# Tuning a nanobody against a helical repeat protein

The target is a tetratricopeptide repeat protein from Gammaproteobacteria, or possibly one domain of it. The site is a mostly helical surface that mixes hydrophobic and charged side chains.

Target sequence: GKAIPELQQAVRANPKDSEALGALGQAYSQKGDRANAVANLEKALALDPHSSNNDKWNSLLKVNRYWLAIQQGVAALKANNPDRAERLFRQARNVD

Starting nanobody: QVQLVESGGGLVQAGGSLRLSCAASGSLEGFTLLGWYRQAPGKERELVAAIITGVTFIYYADSVKGRFTISRDNAKNTVYLQMNSLKPEDTAVYYCAAFRPGEPNTYWGQGTQVTVSS

Predicted starting complex, target first:
């Protein structure tokens, strides 16, 4: 697939290109960048809710939302903020 | 009110193993975050491992991944930390901690000393 800088340039040139947004979200997911994966997949689905890629994008979105919440919850634990951590871990549980 | 009591610390040679236990005075039902922290001389307390109830993820600090395993025994209301391939850098006081939603403070044990000699 295309490199992230190339996909970013495509999205800048056409911010409503749902296929480029979806590809960018997938690339961020493969890199483990959960926040950027979620942001781009959400945009792609909002622009093209009936895309032939709908099932793939939604599956990636669920996985990345789960891990984003886990990552943020761990960061809150490290910061000695167990109430925030618990809210974020509950958010992760609710993705399923 | 729950009290946490750590045991299993001691002096061990580098490469050795220890198993820490954290016995709770009552049920751990409702506790959603169970963990081990450590504090080495001159350093801040750091999270070593945590069990997060209801998710499939168990947290380990990068420095201990592959060497330490956290577990719990619900029937005994006990949390364990199995520590293998110990290094002098693992020397610290180890603390058990537990958090229950709806309560303002984390429960902490008194700590158990682990000393790893070269």
């Amino acid at each position: 697939g295309k490199a992230i800088p190339e996909l970013q340039q495509a999205v800048r040139a056409n911010p409503k290109d749902s296929e480029a947004l979806g590809a960018l979200g997938q690339a961020y997911s493969q890199k483990g960048d959960r926040a950027n994966a979620v942001a781009n997949l959400e945009k792609a689905l909002a622009l093209d809710p009936h895309s032939s890629n709908n099932d793939k994008w939604n599956s990636l979105l669920k996985v990345n939302r789960y891990w984003l919440a886990i990552q943020q919850g761990v960061a809150a634990l490290k910061a000695n903020n167990p109430d925030r951590a618990e809210r974020l871990f509950r958010q992760a549980r609710n993705v399923d | 009110q729950v009290q946490l009591v750590e045991s299993g610390g001691g002096l061990v040679q580098a490469g050795g193993s220890l198993r820490l236990s954290c016995a709770a005075s009552g049920s751990l039902e409702g506790f959603t975050l169970l963990g081990w922290y450590r504090q080495a001389p001159g350093k801040e307390r750091e999270l070593v491992a945590a069990i997060i109830t209801g998710v499939t993820f168990i947290y380990y600090a990068d420095s201990v991944k592959g060497r330490f395993t956290i577990s719990r025994d619900n029937a005994k209301n006990t949390v364990y930390l199995q520590m293998n391939s110990l290094k002098p850098e693992d020397t610290a006081v180890y603390y058990c901690a537990a958090f229950r939603p709806g309560e303002p403070n984390t429960y902490w044990g008194q700590g158990t000393q682990v000393t790893v000699s070269s």

The target's Y66, W67, I70, V74, L77, P82, A85, F89 and A92 offer largely nonpolar surface, while K78, N80, D83, E86, R90 and R93 supply polar and charged groups. Numbering runs sequentially along each chain, without an antibody scheme. All structures and changes in binding described here come from computer prediction, not from experiments. Each step makes substitutions in the nanobody and is compared with the working design, meaning the best one so far.

## Around the target's E86

Step 1 makes P101→Y in CDR3, and the design ranks about the same. The proline rests against the target's E86. Tyrosine keeps that contact and also reaches R90, while the binder's T53 loses a backbone hydrogen bond to the target's R93. The gain and loss may offset each other, and P101 stays.

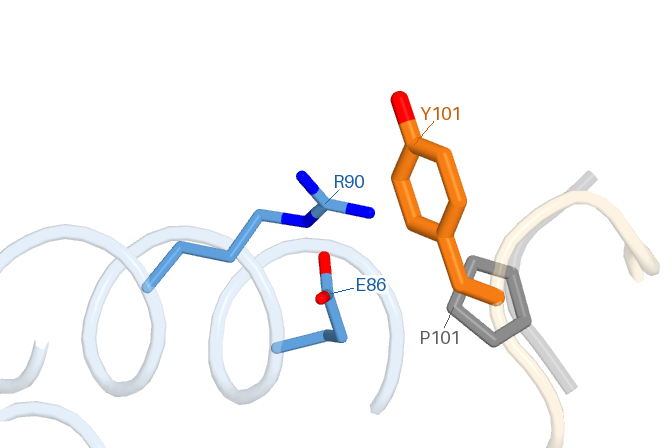
P101→Y beside the target's E86 and R90, with the old side chain in gray, the new one in orange and target residues in blue. Each close-up shows one of several predicted models, with close polar atoms joined by dashes; only those that persist from model to model count as bonds in the text.

Step 2, L33→I in CDR1, ranks higher. Leucine lies against the target's P82 and F89, whereas isoleucine keeps F89 and exchanges P82 for L77 and E86. The two side chains are equal in size and both hydrophobic, so the benefit probably comes from shape, with branching nearer the backbone suiting this spot. I33 joins the working design.

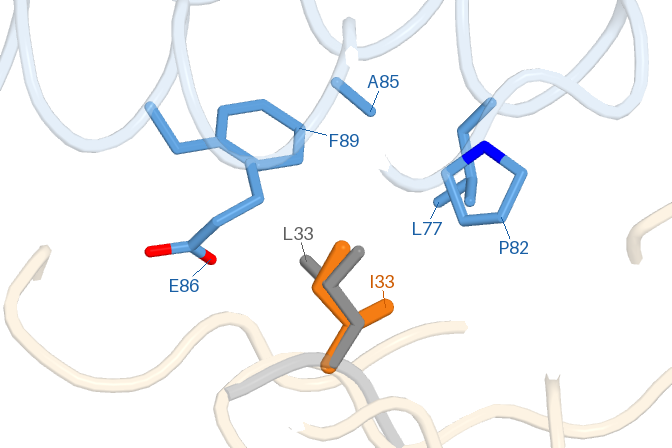
L33→I among the target's L77, P82, A85, E86 and F89.

Step 3 pairs I33→R with E103→R in CDR3, and the result is expected to be a much weaker binder. R33 still meets the target's L77 and F89 and forms a salt bridge with E86, while position 103 has no consistent contact before or after. Hydrogen bonds appear elsewhere, but the binder's F99 and P101 lose their packing against the target's D83 and E86, respectively. Placing a charge among hydrophobic residues may cost more than the salt bridge returns, though R103 could contribute too. Neither is kept.

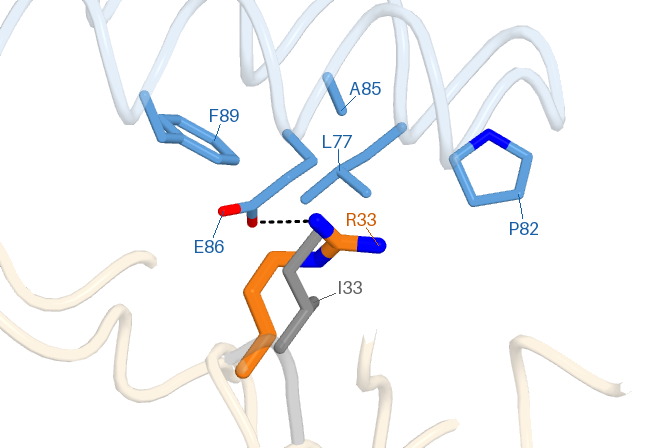
I33→R with the target's L77, P82, A85, E86 and F89.

## CDR2 and CDR3 along the helices

Step 4 tries T53→E in CDR2 and leaves the ranking essentially unchanged. Both residues hydrogen-bond to the target's R93 through the backbone, which probably explains why this exchange of side chains matters so little. The working design retains T53.

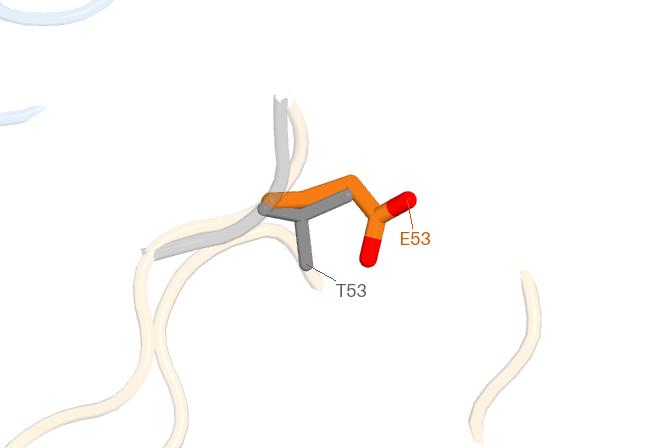
T53→E, with no target residue near enough to be drawn.

With T53→W and the CDR3 substitution F99→L, step 5 ranks far lower. W53 loses the backbone hydrogen bond to the target's R93. Phenylalanine at 99 covers the target's P82, D83 and E86, but leucine reaches only P82, and the binder's I33 also loses touch with E86. Both loops give up contacts, so either substitution could be responsible, and both are dropped.

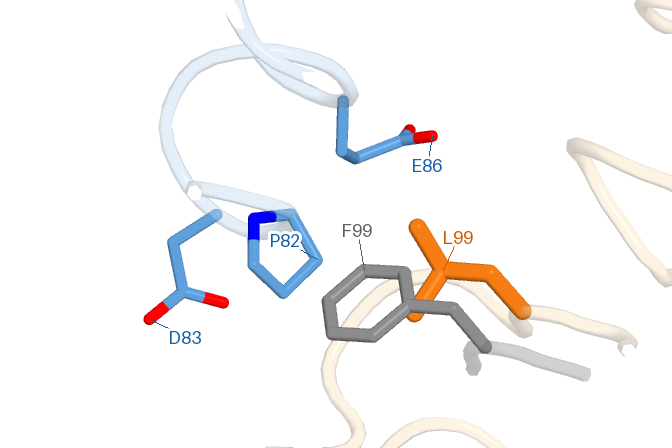
F99→L next to the target's P82, D83 and E86.

Step 6 makes V55→W in CDR2, giving what is expected to be a weaker binder. Valine sits against the target's I70 and R93, and tryptophan adds Y66, F89 and A92. The binder's G54 also gains a backbone hydrogen bond to R93. However, the binder's F57 comes away from the target's W67, and its Y59 loses a hydrogen bond to the target's K78. The bulky ring seems to win its contacts by unsettling its neighbours, and V55 stays.

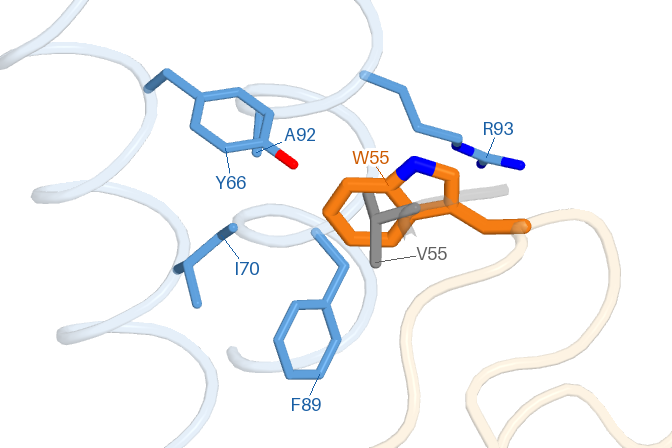
V55→W amid the target's Y66, I70, F89, A92 and R93.

Step 7 combines Y59→Q in CDR2 with F99→N and ranks lower. Tyrosine lies along the target's V74 and K78 and hydrogen-bonds to the lysine, while glutamine keeps only V74. N99 still touches the target's P82 and E86 and hydrogen-bonds to D83. New contacts form with the target's N80 and A85, but the binder's F57 leaves W67 and I70, and its P101 leaves E86. The smaller amides may be poor replacements for broad aromatic surfaces, and neither is carried forward.

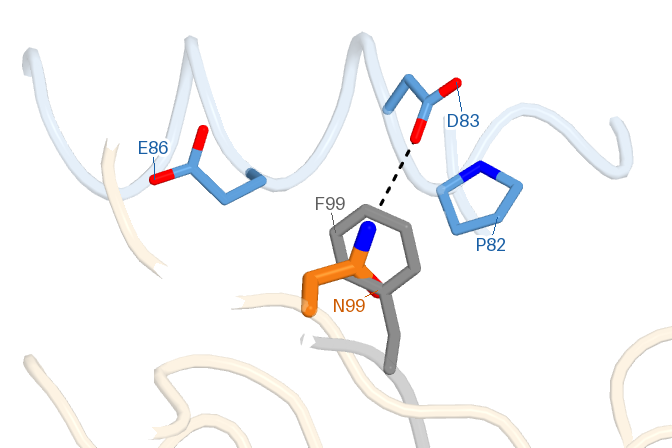
F99→N facing the target's P82, D83 and E86.

In step 8, Y59→S and F99→L together rank far lower. The prediction cannot place this nanobody reliably, so there are no new contacts to interpret. Removing both the ring beside the target's V74 and K78 and the ring over P82, D83 and E86 plausibly takes away too much packing. The working design keeps both aromatics.

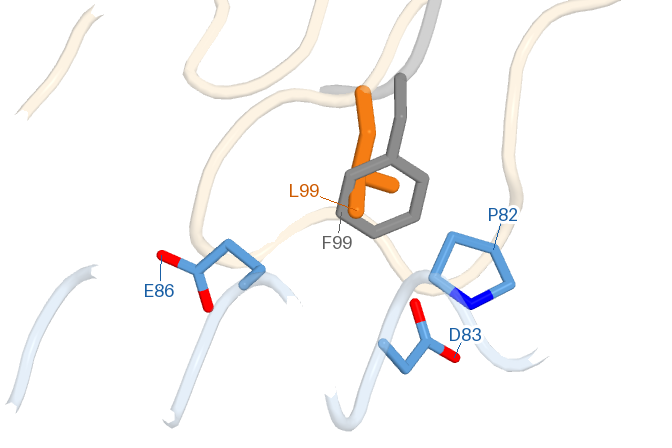
F99→L shown with the target's P82, D83 and E86.

## Near the target's F89, R90 and R93

Step 9, P101→H, ranks level with the working design. Where proline simply touches the target's E86, histidine contacts both E86 and R90 and hydrogen-bonds to each. As with tyrosine, the longer reach brings no clear benefit, perhaps because these charged groups are already well served by water. P101 remains.

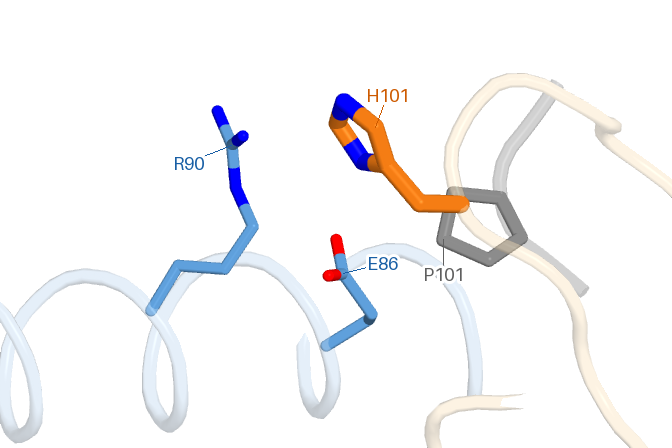
P101→H beside the target's E86 and R90.

Step 10 introduces G54→D in CDR2 and P104→G in CDR3, and this design is expected to be a stronger binder. Glycine at 54 only grazes the target's R93. Aspartate forms a salt bridge with it and rests against F89, although it also comes near the like-charged E86. Position 104 goes from no consistent contact to a faint one with the target's D83. The salt bridge is an appealing explanation, but a more flexible CDR3 could also help, and neither substitution is tested alone. Both enter the working design.

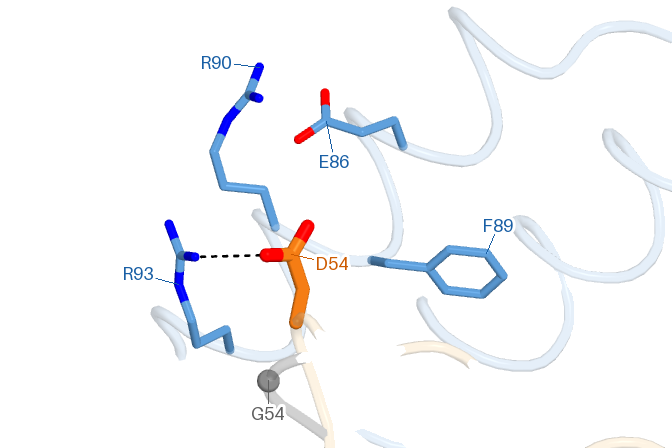
G54→D among the target's E86, F89, R90 and R93.

Step 11 applies D54→G and Y59→F, and the design ranks lower. Returning to glycine removes the salt bridge to the target's R93 and the contact with F89. Phenylalanine preserves the packing against the target's V74 and K78 but has no hydroxyl to hydrogen-bond with the lysine. Either loss could account for the drop, so D54 and Y59 both stay.

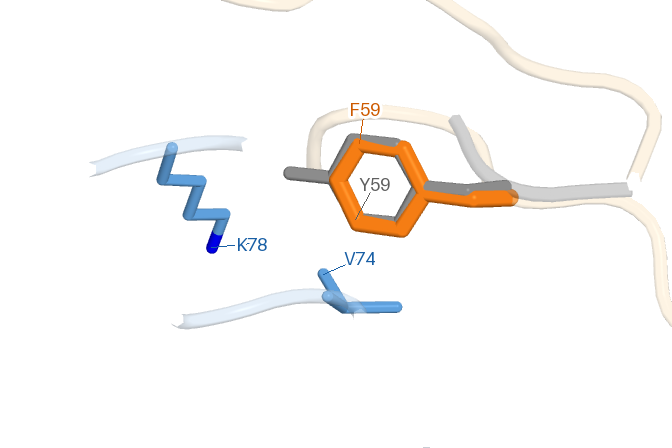
Y59→F alongside the target's V74 and K78.

A weaker binder is expected from step 12, which makes I33→Y and D54→Q. Of the target's L77, E86 and F89, tyrosine at 33 keeps only L77, suggesting that it is too large to sit as isoleucine does. Q54 touches the target's F89 and R90 and hydrogen-bonds to E86 and the R90 backbone, but the salt bridge to R93 is gone. Relieving the like-charge contact apparently does not cover the combined losses, and the pair is discarded.

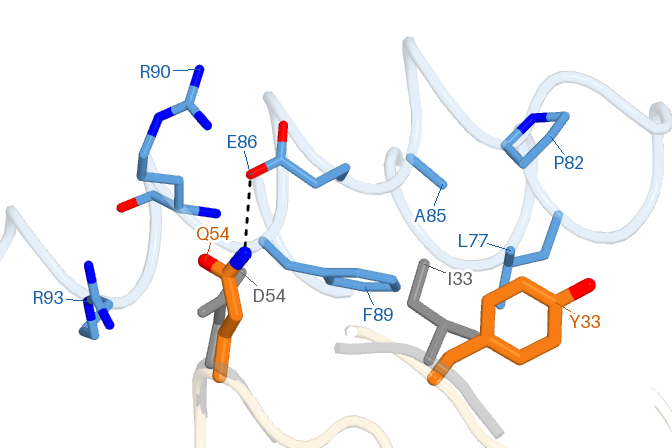
D54→Q and I33→Y with target residues including L77, E86, F89, R90 and R93.

Step 13 makes I52→E in CDR2 along with P101→D and ranks far lower. No dependable binding arrangement emerges, so only the old contacts offer clues. I52 lies against the target's F89, an unfavourable neighbour for a carboxylate, and P101 lies against the target's E86, which could repel an aspartate. Neither substitution is kept.

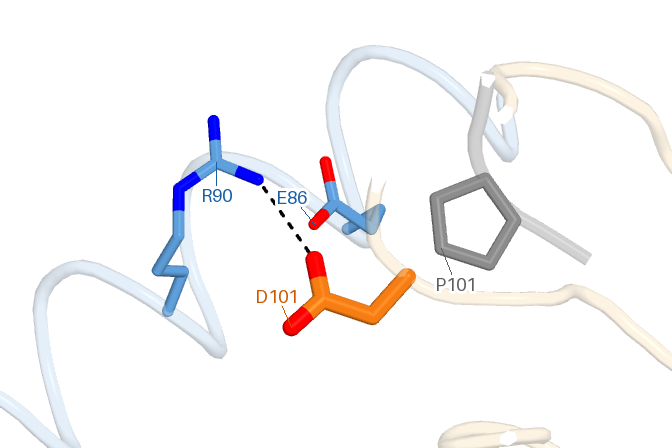
P101→D near the target's E86 and R90.

## CDR2 against the hydrophobic surface

Step 14, with V55→M and G104→Y, is expected to give a much weaker binder. In the working design, valine now touches the target's Y66, I70, A92 and R93. Methionine trades A92 for F89, while the binder's D54 loses its own contact with F89. Y104 makes no lasting contact, where glycine brushed the target's D83. These modest shifts do not explain so large a drop, though crowding in CDR2 or a less flexible CDR3 might. V55 and G104 stay.

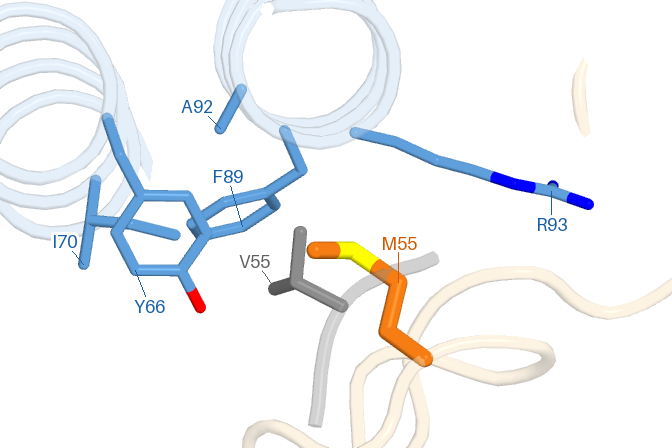
V55→M amid the target's Y66, I70, F89, A92 and R93.

Step 15 couples I52→N with T106→Y in CDR3, and it ranks lower. Asparagine still meets the target's F89, but the binder's D54 no longer does. Y106 turns a marginal contact with the target's P82 into fuller packing, and the binder's Y37 and F57 gain contacts with the target's L77 and V74, respectively. A polar amide may be a poorer partner for F89 than isoleucine, although its effect cannot be separated from that of Y106. The working design is unchanged.

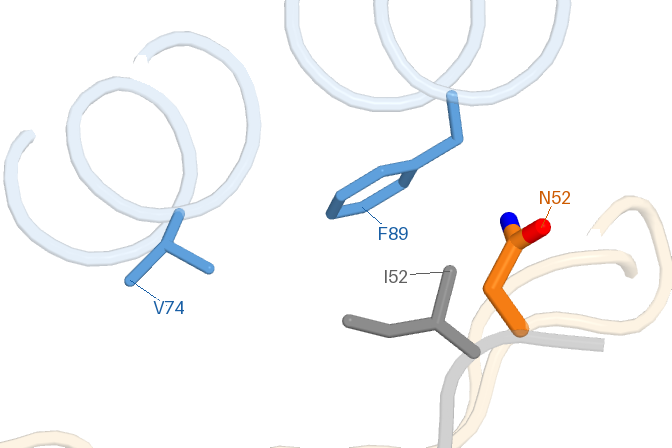
I52→N beside the target's V74 and F89.

Step 16 makes T32→E in CDR1 and F57→D in CDR2, and the design ranks far lower. Its placement on the target is too uncertain to read contacts from. Beforehand, F57 rests against the target's W67 and I70, and T32 just skims E86. The pair probably replaces useful hydrophobic packing with a charge while also bringing an acid near another acid. Both substitutions are dropped.

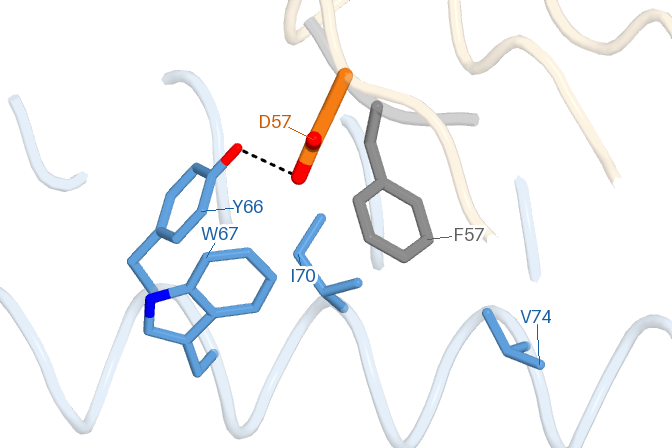
F57→D with the target's Y66, W67, I70 and V74.

## The whole interface

The best design overall is the one from step 10, carrying L33→I, G54→D and P104→G. It ranks far higher than the starting nanobody, and its interface is predicted with moderate confidence.

Final sequence: QVQLVESGGGLVQAGGSLRLSCAASGSLEGFTILGWYRQAPGKERELVAAIITDVTFIYYADSVKGRFTISRDNAKNTVYLQMNSLKPEDTAVYYCAAFRPGEGNTYWGQGTQVTVSS

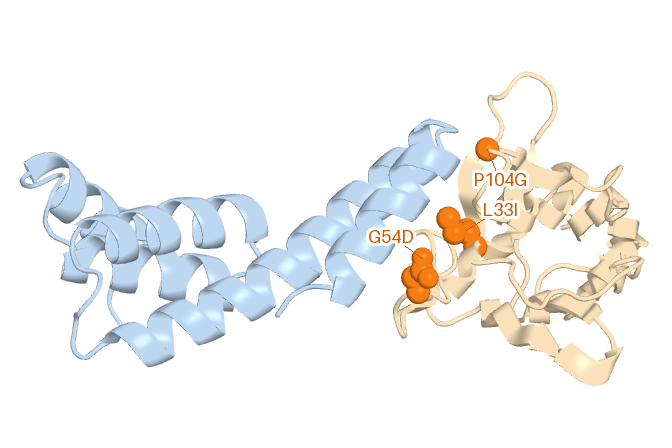
The final complex, with the target in pale blue, the binder in pale orange and the side chains that differ from the start as orange spheres.

The predictions favor a binder that covers this target's nonpolar surface with hydrophobic side chains of closely matched size. The binder's I33 spans the target's L77, E86 and F89, and it is the only gain traced to a single substitution. It is flanked by the framework's L47 against L77 and by the binder's I52 against F89. At binder position 55, facing the target's Y66, I70, A92 and R93, a compact valine is favored over tryptophan.

The favored design also keeps three aromatics: F57 against the target's W67 and I70, Y59 against V74 and K78, and F99 against P82, D83 and E86. It places an aspartate at 54 to pair with the target's R93, accompanied by glycine at 104. Support for these choices comes from paired substitutions, so their individual weights are uncertain. The binder tolerates glutamate at 53 and tyrosine or histidine at 101, without a predicted gain.

The predictions argue against putting charges on the hydrophobic surface, shrinking the aromatics or adding bulk at binder positions 33 and 55. Extra contacts alone are a poor guide here, since several lower-ranking designs gain them while losing existing packing elsewhere.